A nanobody on the strands of an insect single-stranded DNA-binding protein

The surface this nanobody covers is made mostly of beta strands, with a few loop residues at their edges. It belongs to a single-stranded DNA-binding protein from Neoptera, and it mixes aromatic and aliphatic side chains with polar and charged ones. All structures and binding outcomes here are computed, and none has been tested by experiment.

Target sequence: MKVSFLFIGLNHVTLLGRVGGDPQKRGSEDHPVVLFTLATHTNHKYSSGEFIQKTDWHKICVFKPKLRDCVYNYLKKGQRILVNGRISYNEFKDAEERNILTTTIIADNIIFFQ

Starting nanobody: EVQLVESGGGTVQPGGSLRLSCEVSGTTLLIISMGWDRQAPGKQRELVATITLDGSIDYADSVKGRFAISRDKDKNTVYLEMNNLKPEDTAVYYCDVRLIDLGVLEEEHSWGQGTQVTVSS

Co-folded model of the target and the binder:
Amino acid sequence: MKVSFLFIGLNHVTLLGRVGGDPQKRGSEDHPVVLFTLATHTNHKYSSGEFIQKTDWHKICVFKPKLRDCVYNYLKKGQRILVNGRISYNEFKDAEERNILTTTIIADNIIFFQ
Amino acid sequence: EVQLVESGGGTVQPGGSLRLSCEVSGTTLLIISMGWDRQAPGKQRELVATITLDGSIDYADSVKGRFAISRDKDKNTVYLEMNNLKPEDTAVYYCDVRLIDLGVLEEEHSWGQGTQVTVSS
């Protein structure tokens, strides 16, 4: 993918982590999407000196046909992968008309590790 | 409950244009595709156009080059620009949305109540 300087911005996310569950296929037969979660870990040192590992769970969507098929057929829970993609924000209103913001990662490329 | 509100239908002469819109509200589910189906009297419902979350677009062969689908993600709204309308485009047009509950990865497929498009001389 070629990055343009036309002031439309850059939206690029790189995540290295472990797959949280086997990928699931959804959507229409002609326009499927493959979904999975990815765990990343970071370490936090609090002012008290306490050391805590924090886990973040990322929702990954794969639409690209070749990548989607590869992920669906071969990716398994616990595998270590690197995901390159873009972040997508989705805003909803719940029954109380509060705005709910969710985030997903639309994958452009995935690198498999052991 | 998800709500789909269609608007923009009506009656036009052959060669005319209309713009349909569909606003999705009342849901916290991820919208993975939005689009339009249509059903003419005595005929089966058919897919007209779809746009997926990643921006991919597909059209029925019968409308390619005449119709254009677009999405405003900030308002969860899909549009269908219909140009060079023909009598065979006369149908009820339904907003067509697929959603995912990201917590359990379950899919929901919803349609609007429909908006009439009539092309007559």
């Amino acid at each position: 993918m070629k990055v343009s300087f036309l002031f439309i911005g850059l939206n690029h996310v790189t995540l290295l982590g472990r797959v949280g569950g086997d990928p699931q296929k959804r959507g229409s037969e002609d326009h499927p999407v493959v979904l999975f979660t990815l765990a990343t870990h970071t370490n936090h040192k609090y002012s008290s000196g306490e050391f805590i590992q924090k886990t973040d769970w990322h929702k990954i969507c794969v639409f690209k046909p070749k990548l989607r098929d590869c992920v669906y057929n071969y990716l398994k829970k616990g595998q270590r992968i690197l995901v390159n993609g873009r972040i997508s924000y989705n805003e909803f209103k719940d029954a109380e008309e509060r705005n709910i913001l969710t985030t997903t990662i639309i994958a452009d490329n995935i690198i498999f590790f052991q | 409950e998800v709500q789909l509100v269609e608007s923009g239908g009506g009656t036009v002469q052959p060669g005319g244009s209309l713009r349909l819109s569909c606003e999705v509200s009342g849901t916290t589910l991820l919208i993975i595709s939005m689009g339009w189906d249509r059903q003419a009297p005595g005929k089966q419902r058919e897919l007209v156009a779809t746009i997926t979350l990643d921006g991919s677009i597909d059209y029925a062969d019968s409308v390619k080059g005449r119709f254009a689908i677009s999405r405003d993600k900030d308002k969860n709204t899909v549009y269908l620009e219909m140009n060079n309308l023909k009598p065979e485009d006369t149908a009820v047009y339904y907003c067509d949305v697929r959603l995912i509950d990201l917590g359990v990865l379950e899919e929901e497929h919803s349609w609007g109540q429909g908006t009439q498009v009539t092309v007559s001389s």

Residues are numbered sequentially along each chain, without an antibody numbering scheme. At the outset, the binder's CDR1 loop lies near the target's Phe92 and Thr104, CDR2 meets its His31, Phe63 and Ile106, and CDR3 covers its Arg26, Leu35 and Lys59. Each step mutates the best binder so far, called the reference, and is judged against it.

The first step puts valine in place of Thr27 and tyrosine in place of Leu29, both in CDR1, and asparagine in place of Leu105 in CDR3. Predicted binding is greatly diminished. The two CDR1 residues only graze the target's Phe92 in the reference, whereas Leu105 rests on the target's Gln24 and Leu35. A small polar amide may suit that patch poorly, but the variant has no reliable placement on the target, and the three mutations cannot be separated.

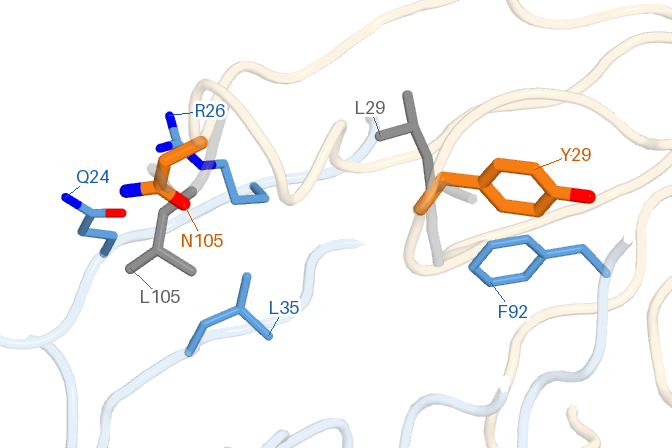
Asn105 and Tyr29 near the target's Gln24, Arg26, Leu35 and Phe92, with old side chains gray, new ones orange and target residues blue. Only one of the repeated predictions is pictured each time, with dashes for its possible hydrogen bonds; some don't hold up in repeat predictions, and the text doesn't count them.

Next come phenylalanine in place of Leu53 and tyrosine in place of Asp58, both in CDR2, with tyrosine in place of Leu105. Modelled binding trails the reference by far. Leu53 normally lies against the target's Phe63 and Ile106, and Asp58 hydrogen-bonds to the target's His31. Three new rings could crowd these sites, though with no dependable pose that remains a guess.

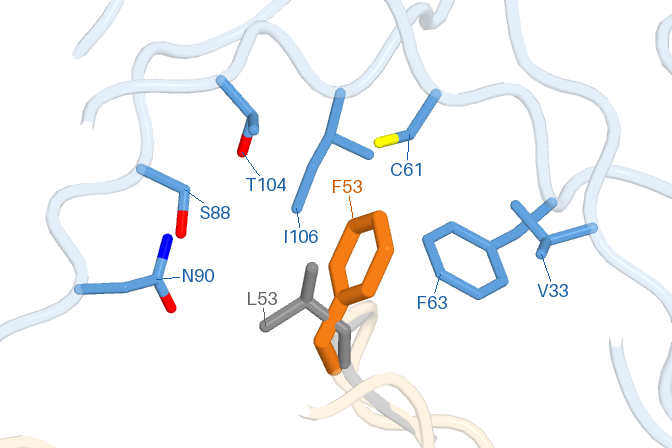
Phe53 among the target's Phe63, Thr104 and Ile106.

Phenylalanine in place of Leu53 is now paired with alanine in place of Glu107 in CDR3. The computed result is a large loss relative to the reference. Glu107 lies along the target's Arg26 and hydrogen-bonds to the backbone of its Gly27, a bond that alanine's methyl group cannot make. Either mutation could be why the complex no longer takes a definite shape.

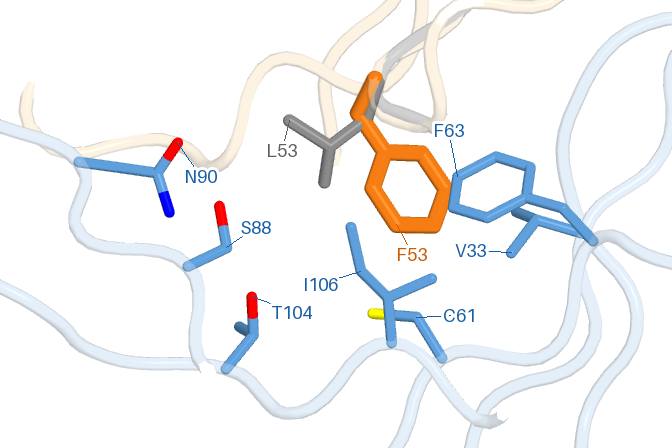
Phe53 with the target's Val33, Cys61, Phe63 and Ile106.

If you put valine in place of Arg98 in CDR3 and change nothing else, predicted binding goes down sharply. The long arginine side chain lies over the target's loop at Gly27 and Ser28. Short, branched valine probably cannot reach as far, and the model finds no convincing way to dock the variant.

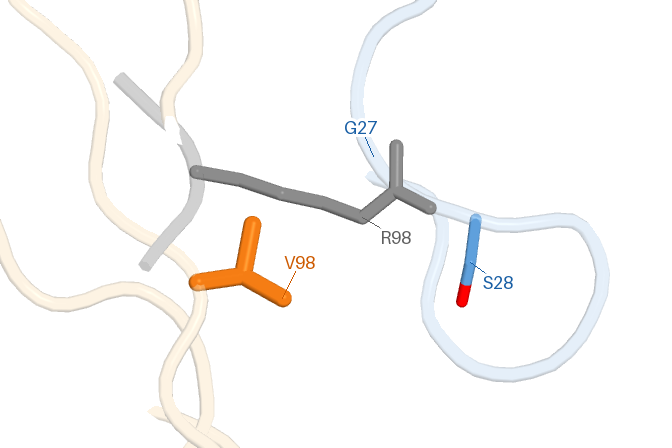
Valine in place of Arg98, beside the target's Gly27 and Ser28.

With valine in place of Ile32 in CDR1, and serine in place of Thr52 and glycine in place of Asp58 in CDR2, the modelled association is much weaker than in the reference. The original residues touch the target's Val33, Phe63 and His31, respectively. Every mutation removes atoms, so thinner packing and the missing hydrogen bond to His31 may together explain why no clear pose emerges.

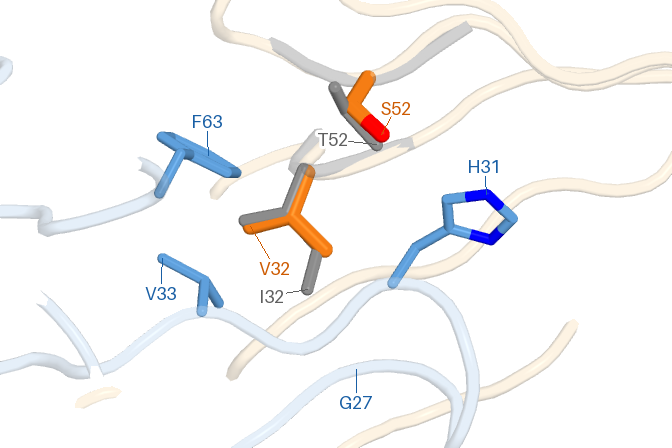
Val32 and Ser52 near the target's His31, Val33 and Phe63.

The following variant has isoleucine in place of Leu30 in CDR1, proline in place of Leu53 and lysine in place of Arg98. Its affinity is estimated to be far lower than that of the reference. Leu30 sits on the target's Asn90 and Thr104, and the other two residues also make contacts. Isoleucine and lysine are fairly conservative replacements, while proline constrains the backbone, but the uncertain pose lets us single out none of them.

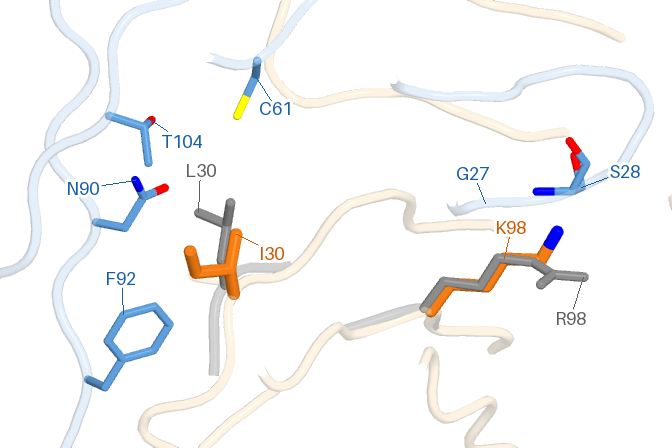
Ile30 and Lys98 with the target's Gly27, Ser28, Asn90 and Thr104.

Another step combines glutamate in place of Thr28 in CDR1, tyrosine in place of Leu53 and alanine in place of Glu107. Predicted binding is severely diminished. Thr28 touches the target's Asp94 and Ile100, so glutamate could bring two negative charges together. The variant also alters the contact with the target's Phe63 and removes the Glu107 carboxylate, and it cannot be placed with confidence.

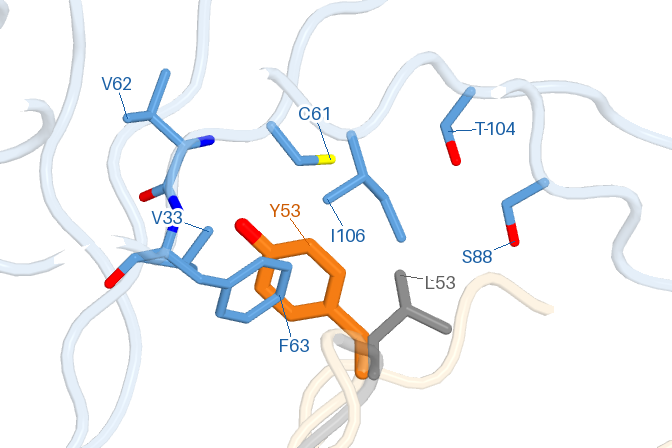
Tyr53 near the target's Cys61, Phe63 and Ile106.

With isoleucine in place of Leu53 as the only mutation, modelled binding falls far behind the reference. The two side chains have the same atoms, but isoleucine branches closer to the backbone. Since that is enough to leave the pose unresolved, the site on the target's Phe63 and Ile106 seems to demand a particular shape as well as hydrophobicity.

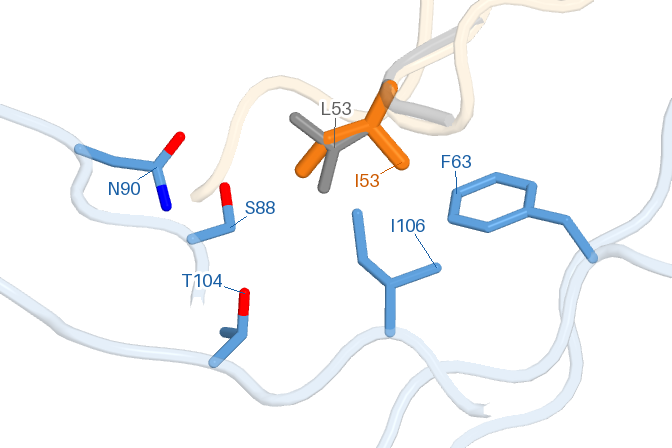
Isoleucine in place of Leu53, by the target's Phe63 and Ile106.

Methionine in place of Leu53 is then examined with arginine in place of Leu105, and the predicted result is a heavy loss. No trustworthy complex forms in the model. Methionine lacks the fork that leucine presents to the target's Phe63, while arginine brings positive charge near the target's Arg26 and Lys59. Either could be responsible, and the starting nanobody remains the reference.

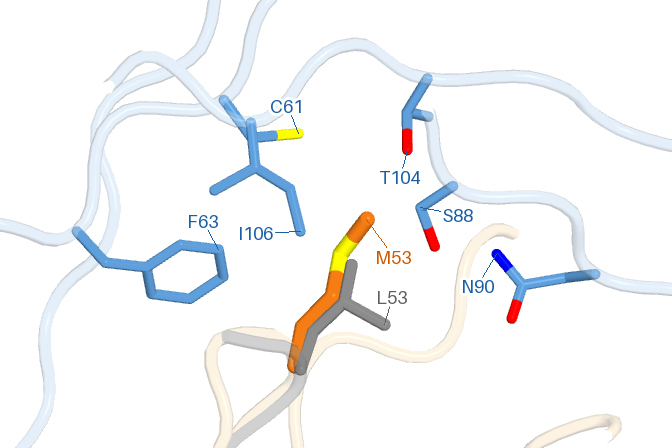
Met53 with the target's Cys61, Phe63 and Ile106.

If you put phenylalanine in place of Leu105 by itself, predicted binding goes up greatly. The residue keeps its contacts with the target's Gln24 and Leu35 and its backbone hydrogen bond to Arg26, and now also reaches the target's Phe36, Thr37 and Lys59. A broad, nonpolar ring apparently covers strand surface that leucine leaves open. Tyrosine's earlier showing here need not conflict, since it came with two other mutations. This variant becomes the reference.

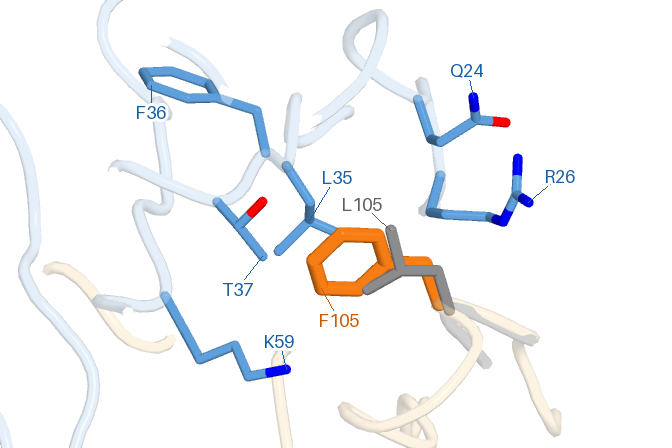
Phe105 with the target's Gln24, Arg26, Leu35, Phe36, Thr37 and Lys59.

With threonine in place of Leu30 and phenylalanine in place of the binder's Leu102 in CDR3, the computed interaction is stronger than in the reference. Thr30 still touches the target's Thr104 and adds a hydrogen bond to it, hydroxyl suiting hydroxyl, though the contact with Asn90 goes. Leu102 touches that same threonine and makes a backbone hydrogen bond to the target's Lys59; Phe102 instead spreads over the target's Leu35, Lys59, Ile60 and Cys61. The binder's Phe105 gives up Thr37 and Lys59, while its Thr27 and Ile31 settle on the target's Phe92 and its Leu53 reaches Thr104. The gain belongs to the pair, and both are carried forward.

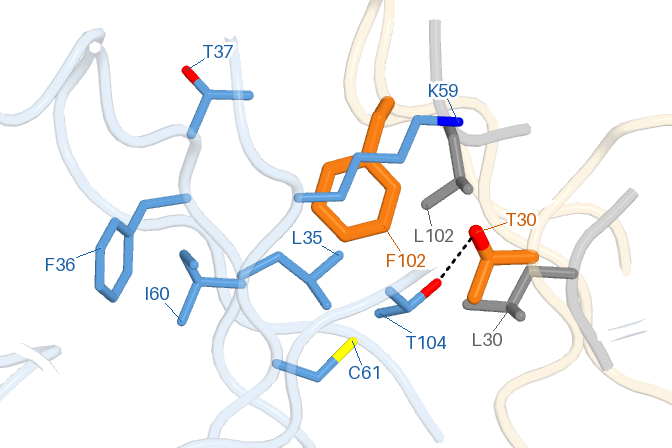
Phe102 and Thr30 with the target's Leu35, Lys59, Ile60, Cys61 and Thr104.

Now the binder takes aspartate in place of Gly26 and aspartate in place of Thr28 in CDR1, plus threonine in place of Val104 in CDR3. Its affinity is estimated to be higher than that of the reference. Asp26 keeps the backbone pairing with the target's Lys93 and adds a hydrogen bond to the backbone of its Ala95. Asp28 trades contact with the target's Ile100 for a backbone hydrogen bond to its Thr102. The binder's residue 104 makes no lasting contact before or after, and its framework Asn76 comes to rest on the target's Glu91. The added hydrogen bonds may secure CDR1, and all three mutations enter the reference.

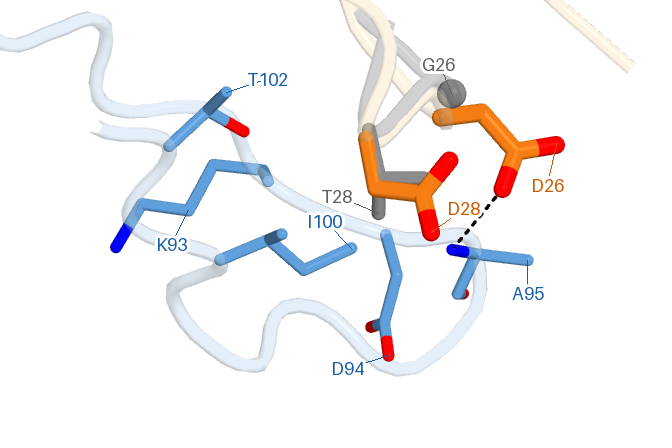
Asp26 and Asp28 near the target's Lys93, Ala95, Ile100 and Thr102.

The next mutant has methionine in place of Thr27, asparagine in place of Ile32 and serine in place of Arg98. Predicted binding drops steeply. These residues cover the target's Phe92, Val33 and Gly27–Ser28 loop, respectively, and the variant has no credible pose. Shortening Arg98 again fits the valine result, although a polar asparagine facing Val33 could also be costly.

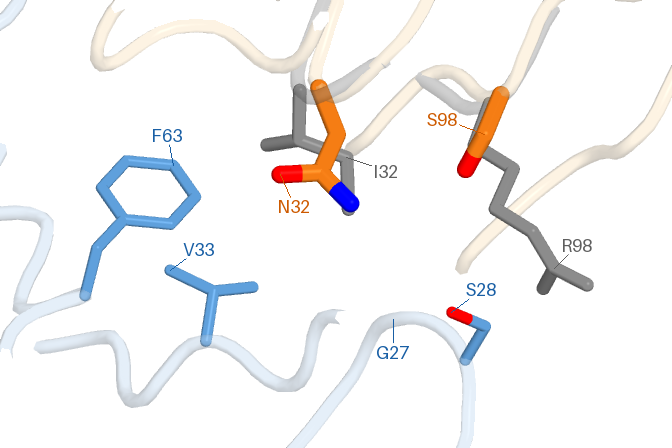
Asn32 and Ser98 near the target's Gly27, Ser28 and Val33.

With glycine back in place of Asp26 and tyrosine in place of the binder's Ile100 in CDR3, modelled binding resembles that of the reference. Tyrosine covers the target's Arg26 and Leu35 just as isoleucine does, and glycine keeps the backbone pairing with Lys93 but loses the bond to Ala95. Phe102 shifts from the target's Cys61 toward Phe36 and Thr37, while the Thr30 hydrogen bond and the packing of Asn76 on Glu91 lapse. The mutations may each be neutral or may offset one another. Neither is kept.

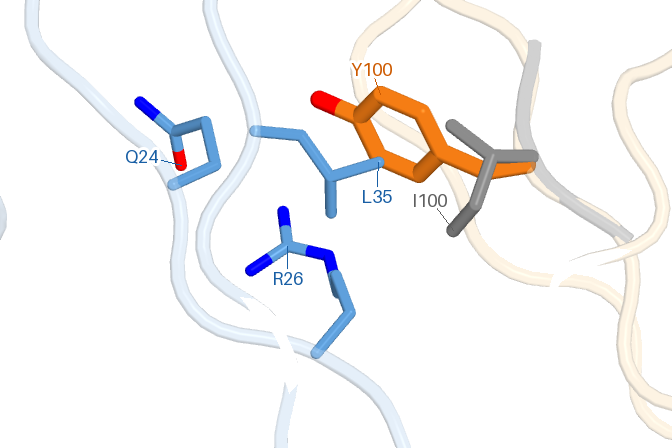
Tyr100 beside the target's Gln24, Arg26 and Leu35.

For tryptophan in place of Leu29 together with glutamate in place of Thr52, the computed result is a large loss. Trp29 only brushes the target's Thr102, and Glu52 still touches its His31 and Phe63. However, the binder's Val24 leaves the target's Phe92, and Asp26 loses its bonds to Lys93 and Ala95. Bulky tryptophan may displace CDR1, or a charge may sit badly against Phe63; the pair does not tell us which.

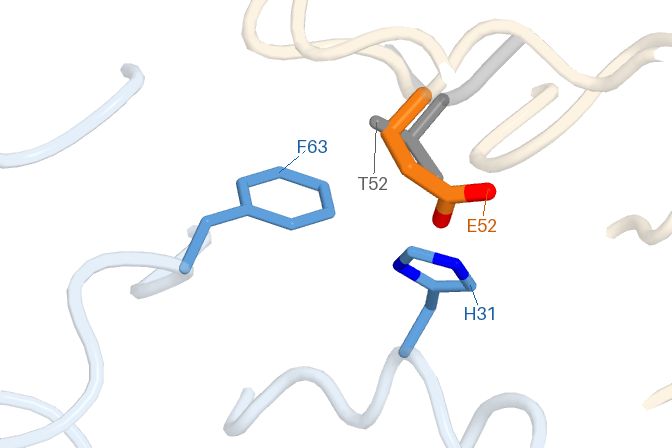
Glu52 with the target's His31 and Phe63.

If you put aspartate in place of Thr27, predicted binding goes down. Threonine rests on the target's Phe92, but aspartate hardly reaches it, perhaps because a carboxylate prefers water to an aromatic face. Asp26 moves onto that ring and loses its bonds to Lys93 and Ala95, and the Val24 contact also goes. A new hydrogen bond from the binder's Arg71 to the target's Asn90 evidently does not compensate.

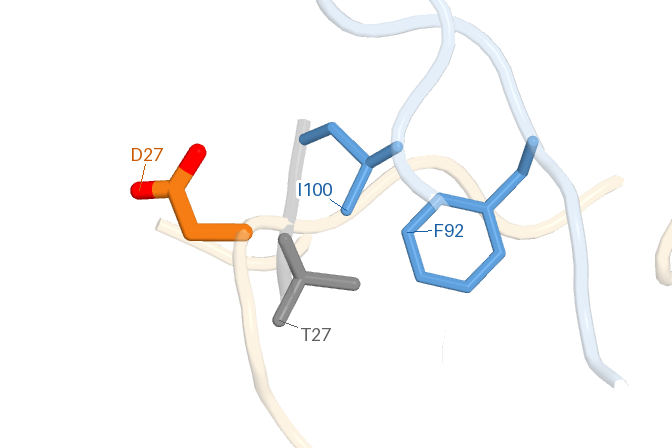
Aspartate in place of Thr27, near the target's Phe92 and Ile100.

The best design overall is therefore the one from the twelfth step, carrying Asp26, Asp28, Thr30, Phe102, Thr104 and Phe105. It has a confidently modelled interface and is predicted to bind far better than the starting nanobody.

Final nanobody: EVQLVESGGGTVQPGGSLRLSCEVSDTDLTIISMGWDRQAPGKQRELVATITLDGSIDYADSVKGRFAISRDKDKNTVYLEMNNLKPEDTAVYYCDVRLIDFGTFEEEHSWGQGTQVTVSS

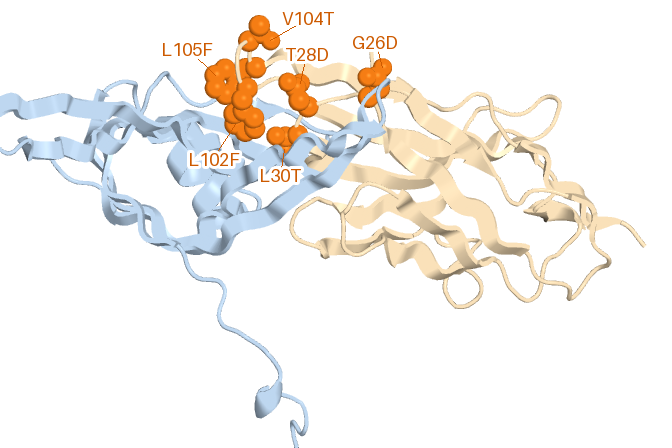
The whole final complex, with the target pale blue, the binder pale orange and side chains that differ from the start as orange spheres.

For this target, the predictions favor broad nonpolar rings from CDR3 on the strands around its Leu35. The clearest evidence is for the binder's Phe105, while Phe102 is supported jointly with Thr30. They also favor leucine at binder position 53, against the target's Phe63 and Ile106, and arginine at position 98, over its Gly27 and Ser28. In CDR1, they favor uncharged Thr27 on the target's Phe92, a hydroxyl at position 30 facing the target's Thr104, and backbone hydrogen bonds to its Lys93 and Thr102.

The mutations to avoid, by these predictions, are reshaping Leu53, shortening Arg98 and putting a negative charge at position 27. The binder's Ile32, Thr52, Asp58 and Glu107 are sensible to keep, though each is changed only alongside other residues, so their individual importance is unproven.